User: A binder for the bacterial DUF4252 domain-containing protein faces a mixed site: a helix with exposed hydrophobic side chains, bordered by positive charges and polar loops. How can a 64-residue minibinder accommodate both kinds of chemistry?

Target: MKKAVLILLILIANFSFSQSINDDKTSVTNFIKRMYNSAPFEGVKVIDDYDHQYFISVLSLEKGKYSNEAMMNRVAQVKGQSQANIFFNGSTISSDLVIKTTETKSNDNPNATVEIIESIKENAMGFVKSMELLTNFDNTDGKRMVFIFYKEIIKN

Starting binder: NIEEEAEELFDDFEEKAEKAYEKKKAESGGLSESEQNALYDEVFDEELPKYLEEFAERFGKRRQ

Computed backbone of the complex, before any changes:
């Protein structure tokens, strides 16, 4: 009885959160695409978008190497997860890891996001497995497909 | 460095999977696209656990 009420409340909260996330997904997707097109990059980043922080893994694959899109998408998923796993298990956190979508001049605590990332290392495999494809698109010359995998970092 | 080693391991996995797929595809004498995707899935499912086990062994959080 008590556990059933708790489960219901969790489900209700998830529905509301999911709808809000869809609108925010479009906004962050457009930002990441603009950033990539301005200066192409691969690897992991954290996007700090006001009330939301997103961990992303960015990679590209040669389209001509794969017989079809289904095969390429499967490889992309494994590679995106591999990049994230390497980061959580050994990479030094650099100052350019976190990218803000707007410039702030306040003296906010910039280490809060870093502290959340460090806490994720306790169960990195679970975090990485729950990452989703955010978007994919052709690179500038059309020969490569860019994949962006993501997961929102939830503050506590 | 660890990122170079991890990329080499991934490239090795992808190469093994591709070679196994091409060999089985050639032995089949002609496959539809649906059958090619199914064969690719079979090969990938065979090779992926081996890669993930090696990845965890080399780069897992318990290496310290």
């Amino acid at each position: 009885m008590k556990k059933a009420v708790l489960i219901l409340l969790i489900l209700i909260a998830n529905f509301s959160f999911s709808q809000s996330i869809n609108d925010d997904k479009t906004s962050v997707t457009n930002f990441i695409k603009r950033m990539y097109n301005s200066a192409p990059f691969e690897g992991v980043k954290v996007i700090d978008d006001y009330d939301h922080q997103y961990f992303i893994s960015v990679l590209s694959l040669e389209k001509g190497k794969y017989s079809n899109e289904a095969m390429m998408n499967r490889v992309a998923q494994v590679k995106g997860q591999s990049q994230a796993n390497i980061f959580f298990n050994g990479s030094t956190i650099s100052s350019d890891l976190v990218i803000k979508t707007t410039e702030t001049k306040s003296n906010d605590n910039p280490n809060a996001t870093v502290e959340i990332i460090e806490s994720i290392k306790e169960n990195a495999m679970g975090f990485v497995k729950s990452m989703e494809l955010l978007t994919n698109f052709d690179n500038t010359d059309g020969k490569r497909m860019v994949f962006i995998f993501y997961k929102e970092i939830i503050k506590n | 460095n660890i990122e170079e080693e991890a990329e080499e391991l991934f490239d090795d996995f992808e190469e093994k999977a591709e070679k196994a797929y091409e060999k089985k595809k050639a032995e089949s004498g002609g496959l539809s696209e649906s059958e090619q995707n199914a064969l690719y899935d079979e090969v990938f499912d065979e090779e992926l656990p081996k890669y993930l086990e090696e990845f965890a062994e080399r780069f897992g959080k318990r290496r310290q």

Model: The structures and the effect of every swap are inferred from computation, not measured. The binder starts with two helices across the site. Its Phe10, Phe44 and Leu48 cover the patch around target Val75 and Val78, while its Glu14 and Asp41 pair with target Lys65 and Arg74. Each candidate is compared with the parent sequence, meaning the best design so far.

User: What happens with Tyr40 to Ser, Leu48 to Ile, Phe55 to His and Phe59 to Arg?

Model: These second-helix swaps are predicted to impair binding severely, so none is kept. In the parent sequence, Tyr40 covers target Met71, Leu48 meets target Val78, and Phe55 lies against target Asn85 and Ile86; Phe59 has no consistent partner. The candidate cannot be placed reliably on the target. Lost hydrophobic surface is a plausible cause, though no swap is isolated.

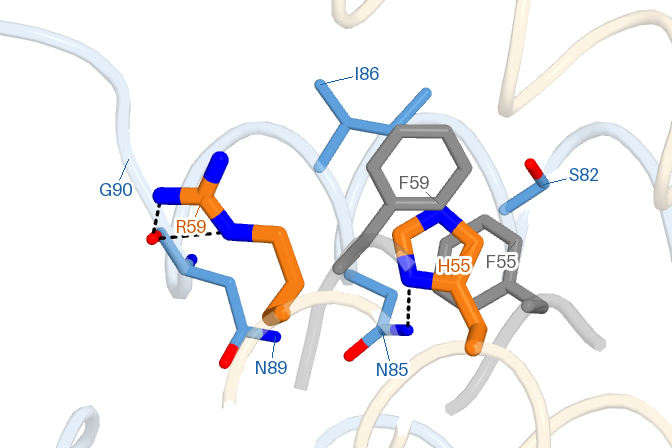
Phe55 to His and Phe59 to Arg near target Asn85, Ile86 and Asn89, with old side chains gray, new ones orange and target residues blue. In every panel, a dashed line is a polar contact in that particular model; the text counts only contacts that most of the models share.

User: What about Glu18 to Leu?

Model: It is predicted to improve binding and joins the parent sequence. On the first helix, Glu18 has no lasting contact, whereas leucine grazes target Lys65. It may suit the hydrocarbon stem of that lysine, but so light a contact explains little.

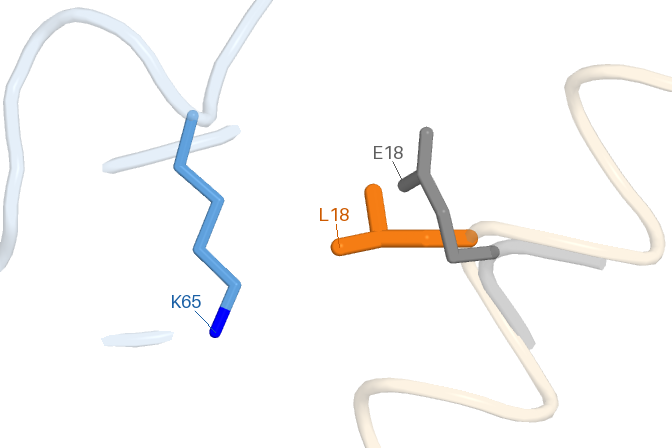
Glu18 to Leu beside target Lys65.

User: And Ile2 to Met?

Model: Predicted binding is essentially unchanged, so Ile2 stays. Both side chains rest on target Ile86 from the start of the first helix. A salt bridge between binder Glu7 and target Lys79 disappears without evident cost.

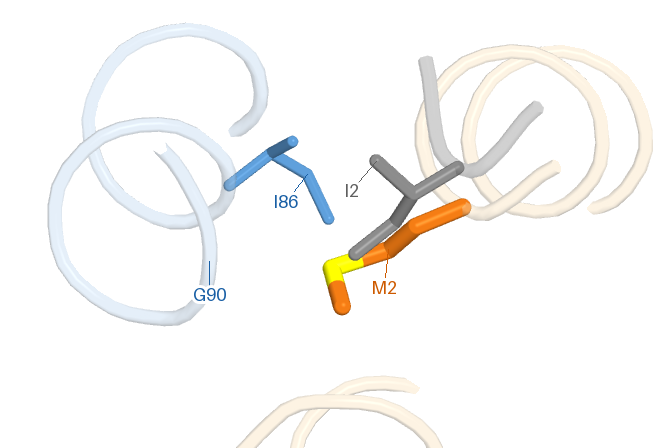
Ile2 to Met near target Ile86 and Gly90.

User: How do Ile2 to Phe, Phe59 to Gln and Arg63 to Lys fare?

Model: They leave predicted binding about level and are not adopted. Phe2 still meets target Ile86, while Gln59 leaves that residue to hydrogen-bond with target Asn89. In the binder's tail, Lys63 only brushes Asn89, but avoids arginine's closeness to the similarly charged target Lys121. Binder Glu3 gains contact with Ile86, while Phe55 loses target Ser82 and the Glu7 bridge breaks. Gains and losses may cancel.

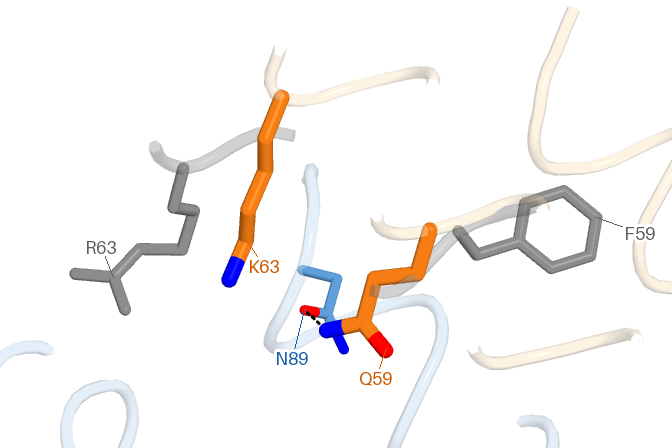
Arg63 to Lys and Phe59 to Gln near target Asn89, with the old binder overlaid on the new pose.

User: What follows from Ile2 to Val, Ala6 to Thr, Phe10 to Leu and Asn37 to Ile?

Model: Binding is predicted to be greatly impaired, and the parent sequence stands. There, positions 2 and 6 contact target Ile86, Phe10 spans target Val75, Val78 and Lys79, and Asn37 hydrogen-bonds to target Asn68. No dependable complex emerges for the candidate. Losing the ring, losing the hydrogen bond or adding beta-branched residues to helices could each contribute.

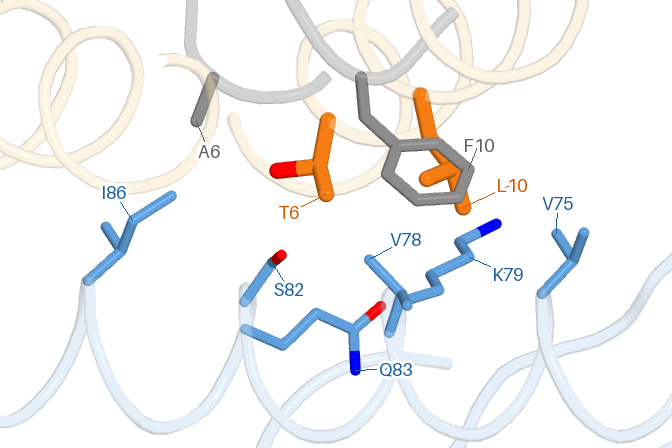
Phe10 to Leu and Ala6 to Thr near target Val75, Val78, Lys79 and Ile86.

User: What about Tyr21 to Leu, Glu33 to Leu, Phe44 to Gln and Phe59 to Ile?

Model: This candidate is predicted to impair binding sharply and is dropped. Its position on the target is uncertain, so only the old contacts offer clues. Tyr21 meets target Met71, Glu33 skims target Asn68, and Phe59 meets target Ile86. Phe44 lies centrally over target Arg74, Val75 and Val78, where a polar amide seems a poor substitute, although the other swaps may matter too.

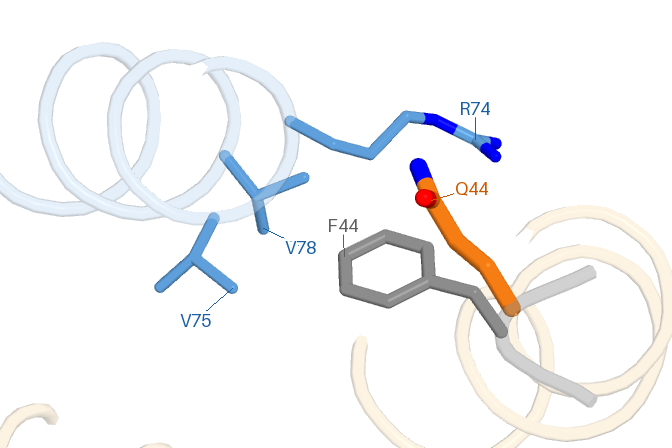
Phe44 to Gln near target Arg74, Val75 and Val78, with the candidate overlaid on the earlier pose.

User: What does Asp41 to Asn do?

Model: The prediction shows no appreciable change in binding, and Asp41 remains. Its salt bridge from the second helix to target Arg74 becomes a hydrogen bond, suggesting that a neutral polar partner suffices here.

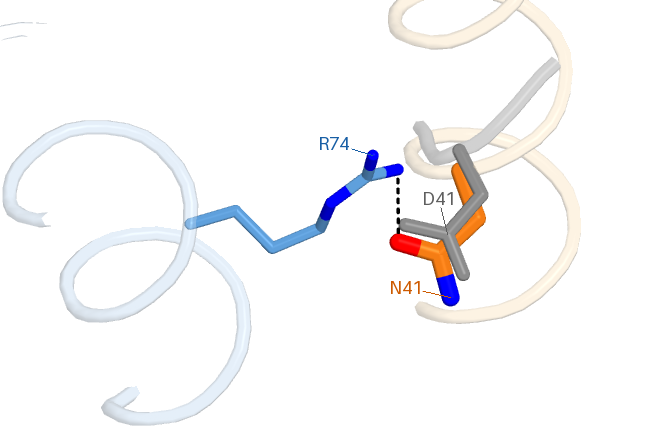
Asp41 to Asn beside target Arg74.

User: And Glu3 to Ile, Asp41 to Glu and Phe59 to Trp?

Model: Together they are predicted to impair binding heavily, so they are discarded. Glu41 keeps the salt bridge to target Arg74, and position 3 still just grazes target Ile86. Trp59, however, gives up Ile86 for a faint touch on target Asn89, and binder Ile2 loses Ile86 too. The Glu7 bridge and Phe55's contact with target Ser82 also go, but both vanish in an earlier neutral candidate. Uncovering Ile86 is therefore the likelier explanation.

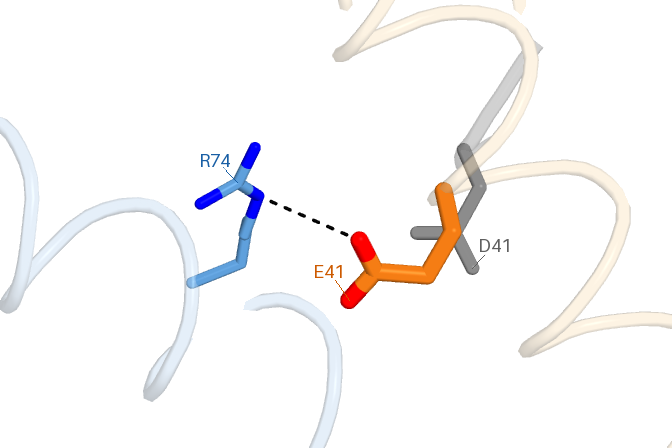
Asp41 to Glu beside target Arg74.

User: How does Tyr21 to Phe compare?

Model: Binding is expected to stay much the same, and the swap is not kept. Either ring reaches target Met71 from the first helix, so the hydroxyl appears dispensable in this parent sequence. The binder's Glu7 bridge again drops out.

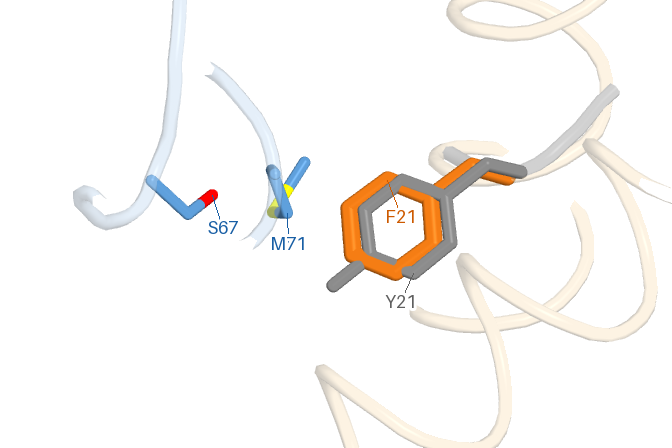
Tyr21 to Phe near target Ser67 and Met71.

User: What comes of Phe10 to Asn, Glu33 to Arg, Tyr40 to Arg and Arg63 to Met?

Model: A large impairment of binding is predicted, and the parent sequence is retained. The candidate has no trustworthy bound arrangement. It removes Phe10's ring from the target's valines and Tyr40's from target Met71 and Arg74, while adding arginines near an already positive surface. Either could hurt, obscuring any effect of replacing Arg63 beside target Asn89 and Lys121.

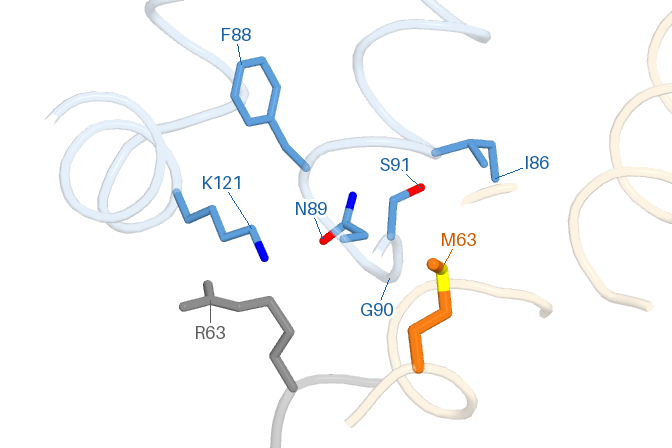
Arg63 to Met near target Asn89 and Lys121, with the candidate overlaid on the earlier pose.

User: What about Glu14 to Ser, Asn37 to Tyr and Leu48 to His?

Model: These are predicted to impair binding markedly and are left behind. Glu14 ordinarily engages target Lys65 and Tyr66, Asn37 bonds to target Asn68, and Leu48 covers target Val78. The new contacts cannot be established, but serine may be too short, tyrosine too bulky or histidine too polar for those roles.

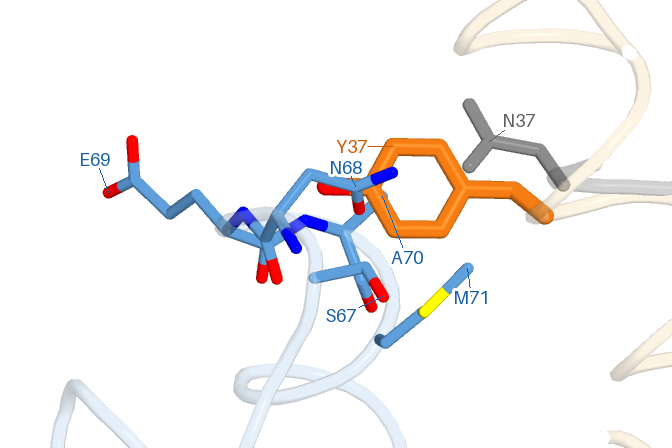
Asn37 to Tyr near target Asn68 and Met71, with the candidate overlaid on the earlier pose.

User: And Glu14 to Trp alone?

Model: This single swap is predicted to impair binding severely, so Glu14 stays. From the first helix, its carboxylate forms a salt bridge with target Lys65 and a hydrogen bond with target Tyr66. A bulky, neutral indole cannot reproduce that pairing, which may be why no convincing complex results.

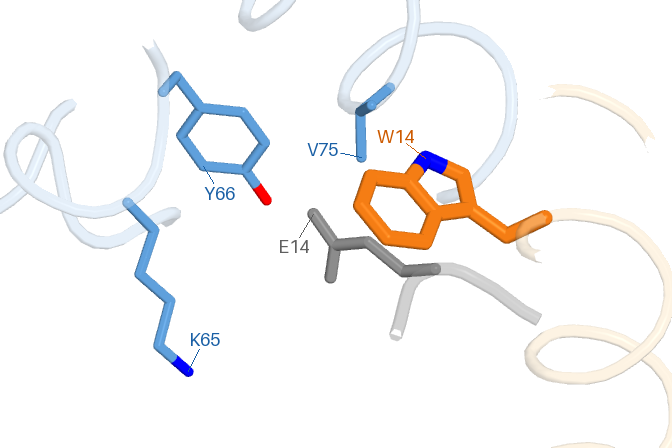
Glu14 to Trp near target Lys65, Tyr66 and Val75.

User: What does Glu14 to Lys do?

Model: Lysine also greatly impairs predicted binding and is rejected. The binder's placement is unresolved, but the swap would put a positive charge beside target Lys65. Since neutral tryptophan also fares badly, loss of glutamate's interactions is a better shared explanation than repulsion alone.

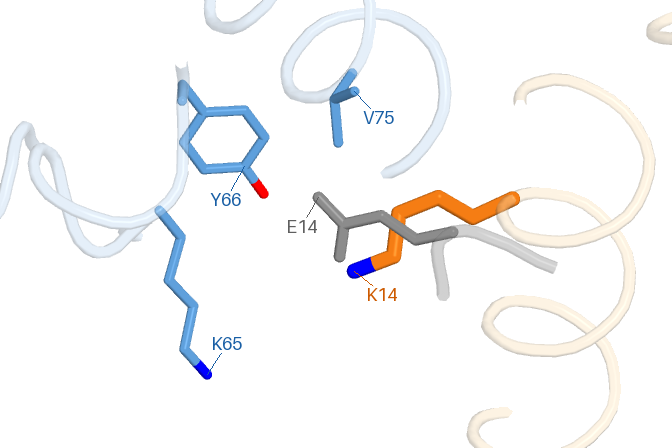
Glu14 to Lys near target Lys65, Tyr66 and Val75.

User: How do Tyr40 to Phe, Asp41 to Asn and Tyr51 to Phe fare?

Model: They are predicted to improve binding greatly, and all three second-helix swaps enter the parent sequence. Phe40 keeps target Met71 and Arg74 and also reaches target Val75. Asn41 hydrogen-bonds to Arg74 in place of the salt bridge. Phe51 stays on target Val78 but loses the hydrogen bond to target Ser82. Elsewhere, binder Tyr21 and Lys25 gain hydrogen bonds to target Ser67, and Glu33 settles against target Asn68. The less polar ring at 40 may allow closer seating, but the credit belongs to the combination; Asn41 alone is neutral.

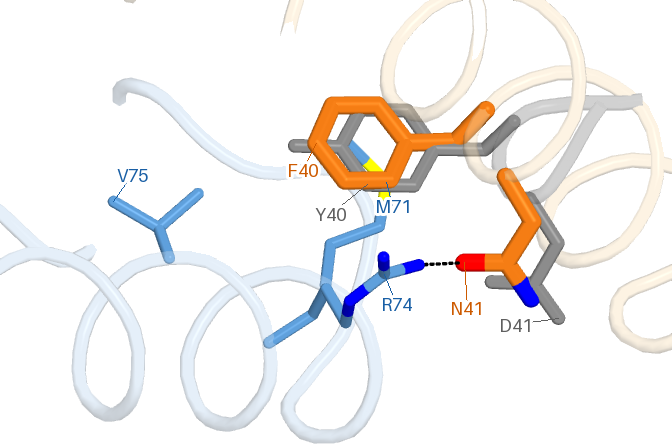
Tyr40 to Phe and Asp41 to Asn near target Met71, Arg74 and Val75.

User: What happens with Asn41 to Ile, Asp45 to Trp and Arg62 to Thr?

Model: Predicted binding is strongly impaired, so none carries forward. In the parent sequence, Asn41 and Asp45 hold target Arg74 through a hydrogen bond and a salt bridge, while Arg62 in the tail skims target Asn89 and Gly90. The candidate yields no reliable contacts. Depriving Arg74 of both polar partners is a reasonable, unproven explanation.

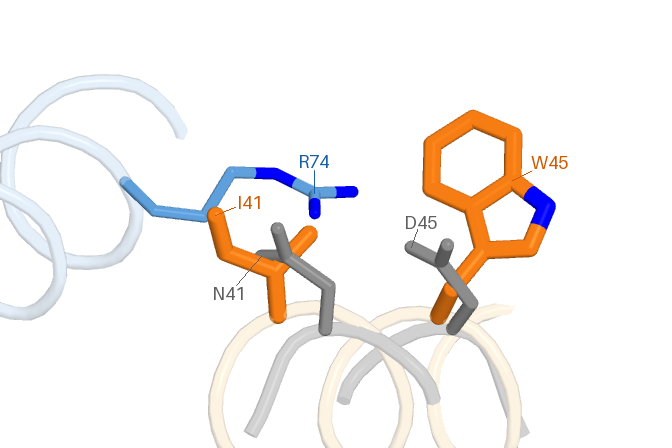
Asp45 to Trp and Asn41 to Ile near target Arg74, with the candidate overlaid on the earlier pose.

User: What about Ile2 to Met, Ala6 to Ser, Glu22 to His and Phe51 to Tyr?

Model: This set is predicted to improve binding and is adopted. Met2 extends from target Ile86 to Gly90, and Ser6 keeps alanine's contact with Ile86. Where Glu22 only brushes target Ser67, His22 hydrogen-bonds to the backbone of target Lys65. Tyr51 restores the bond to target Ser82, and Phe59's backbone gains one to target Asn89. Binder Glu14, Glu33 and Phe40 lose packing against target Val75, Asn68 and Arg74, respectively. The added hydrogen bonds may outweigh those losses, though no single swap can claim the gain.

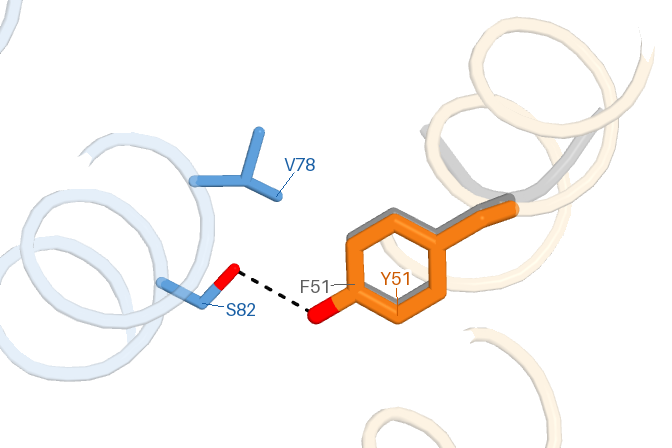
Phe51 to Tyr near target Val78 and Ser82.

User: Which design comes out best, and what does this target want?

Model: That last candidate is best, with predicted binding far better than at the start. It carries Met2, Ser6, Leu18, His22, Phe40 and Asn41.

Final binder: NMEEESEELFDDFEEKALKAYHKKKAESGGLSESEQNALFNEVFDEELPKYLEEFAERFGKRRQ

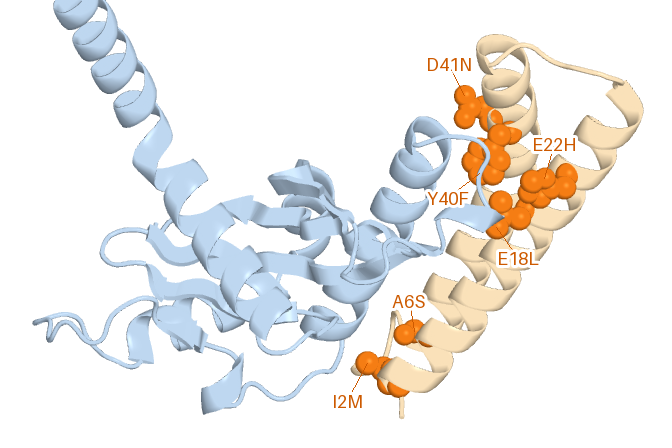
The whole final complex, with the target pale blue, the binder pale orange and side chains that differ from the start as orange spheres.

The predictions favor a continuous hydrophobic face: binder Phe10, Phe44 and Leu48 over the target's Val75 and Val78 patch, aromatic rings at 21 and 40 against target Met71, and Met2, Phe55 and Phe59 around target Ile86. Much of this evidence comes from combined swaps, so individual requirements remain tentative. Position 2 tolerates several hydrophobic side chains, and 51 accepts Phe or Tyr.

Around that face, they favor matched polar partners. The clearest is Glu14 for target Lys65 and Tyr66. Asp or Asn at 41 joins Asp45 at target Arg74, while Tyr21, His22, Lys25 and Asn37 hydrogen-bond along the target's Lys65 to Asn68 stretch. They argue against replacing Glu14, making the central hydrophobic residues polar, uncovering target Ile86, or exchanging target Arg74's polar partners for hydrophobic ones.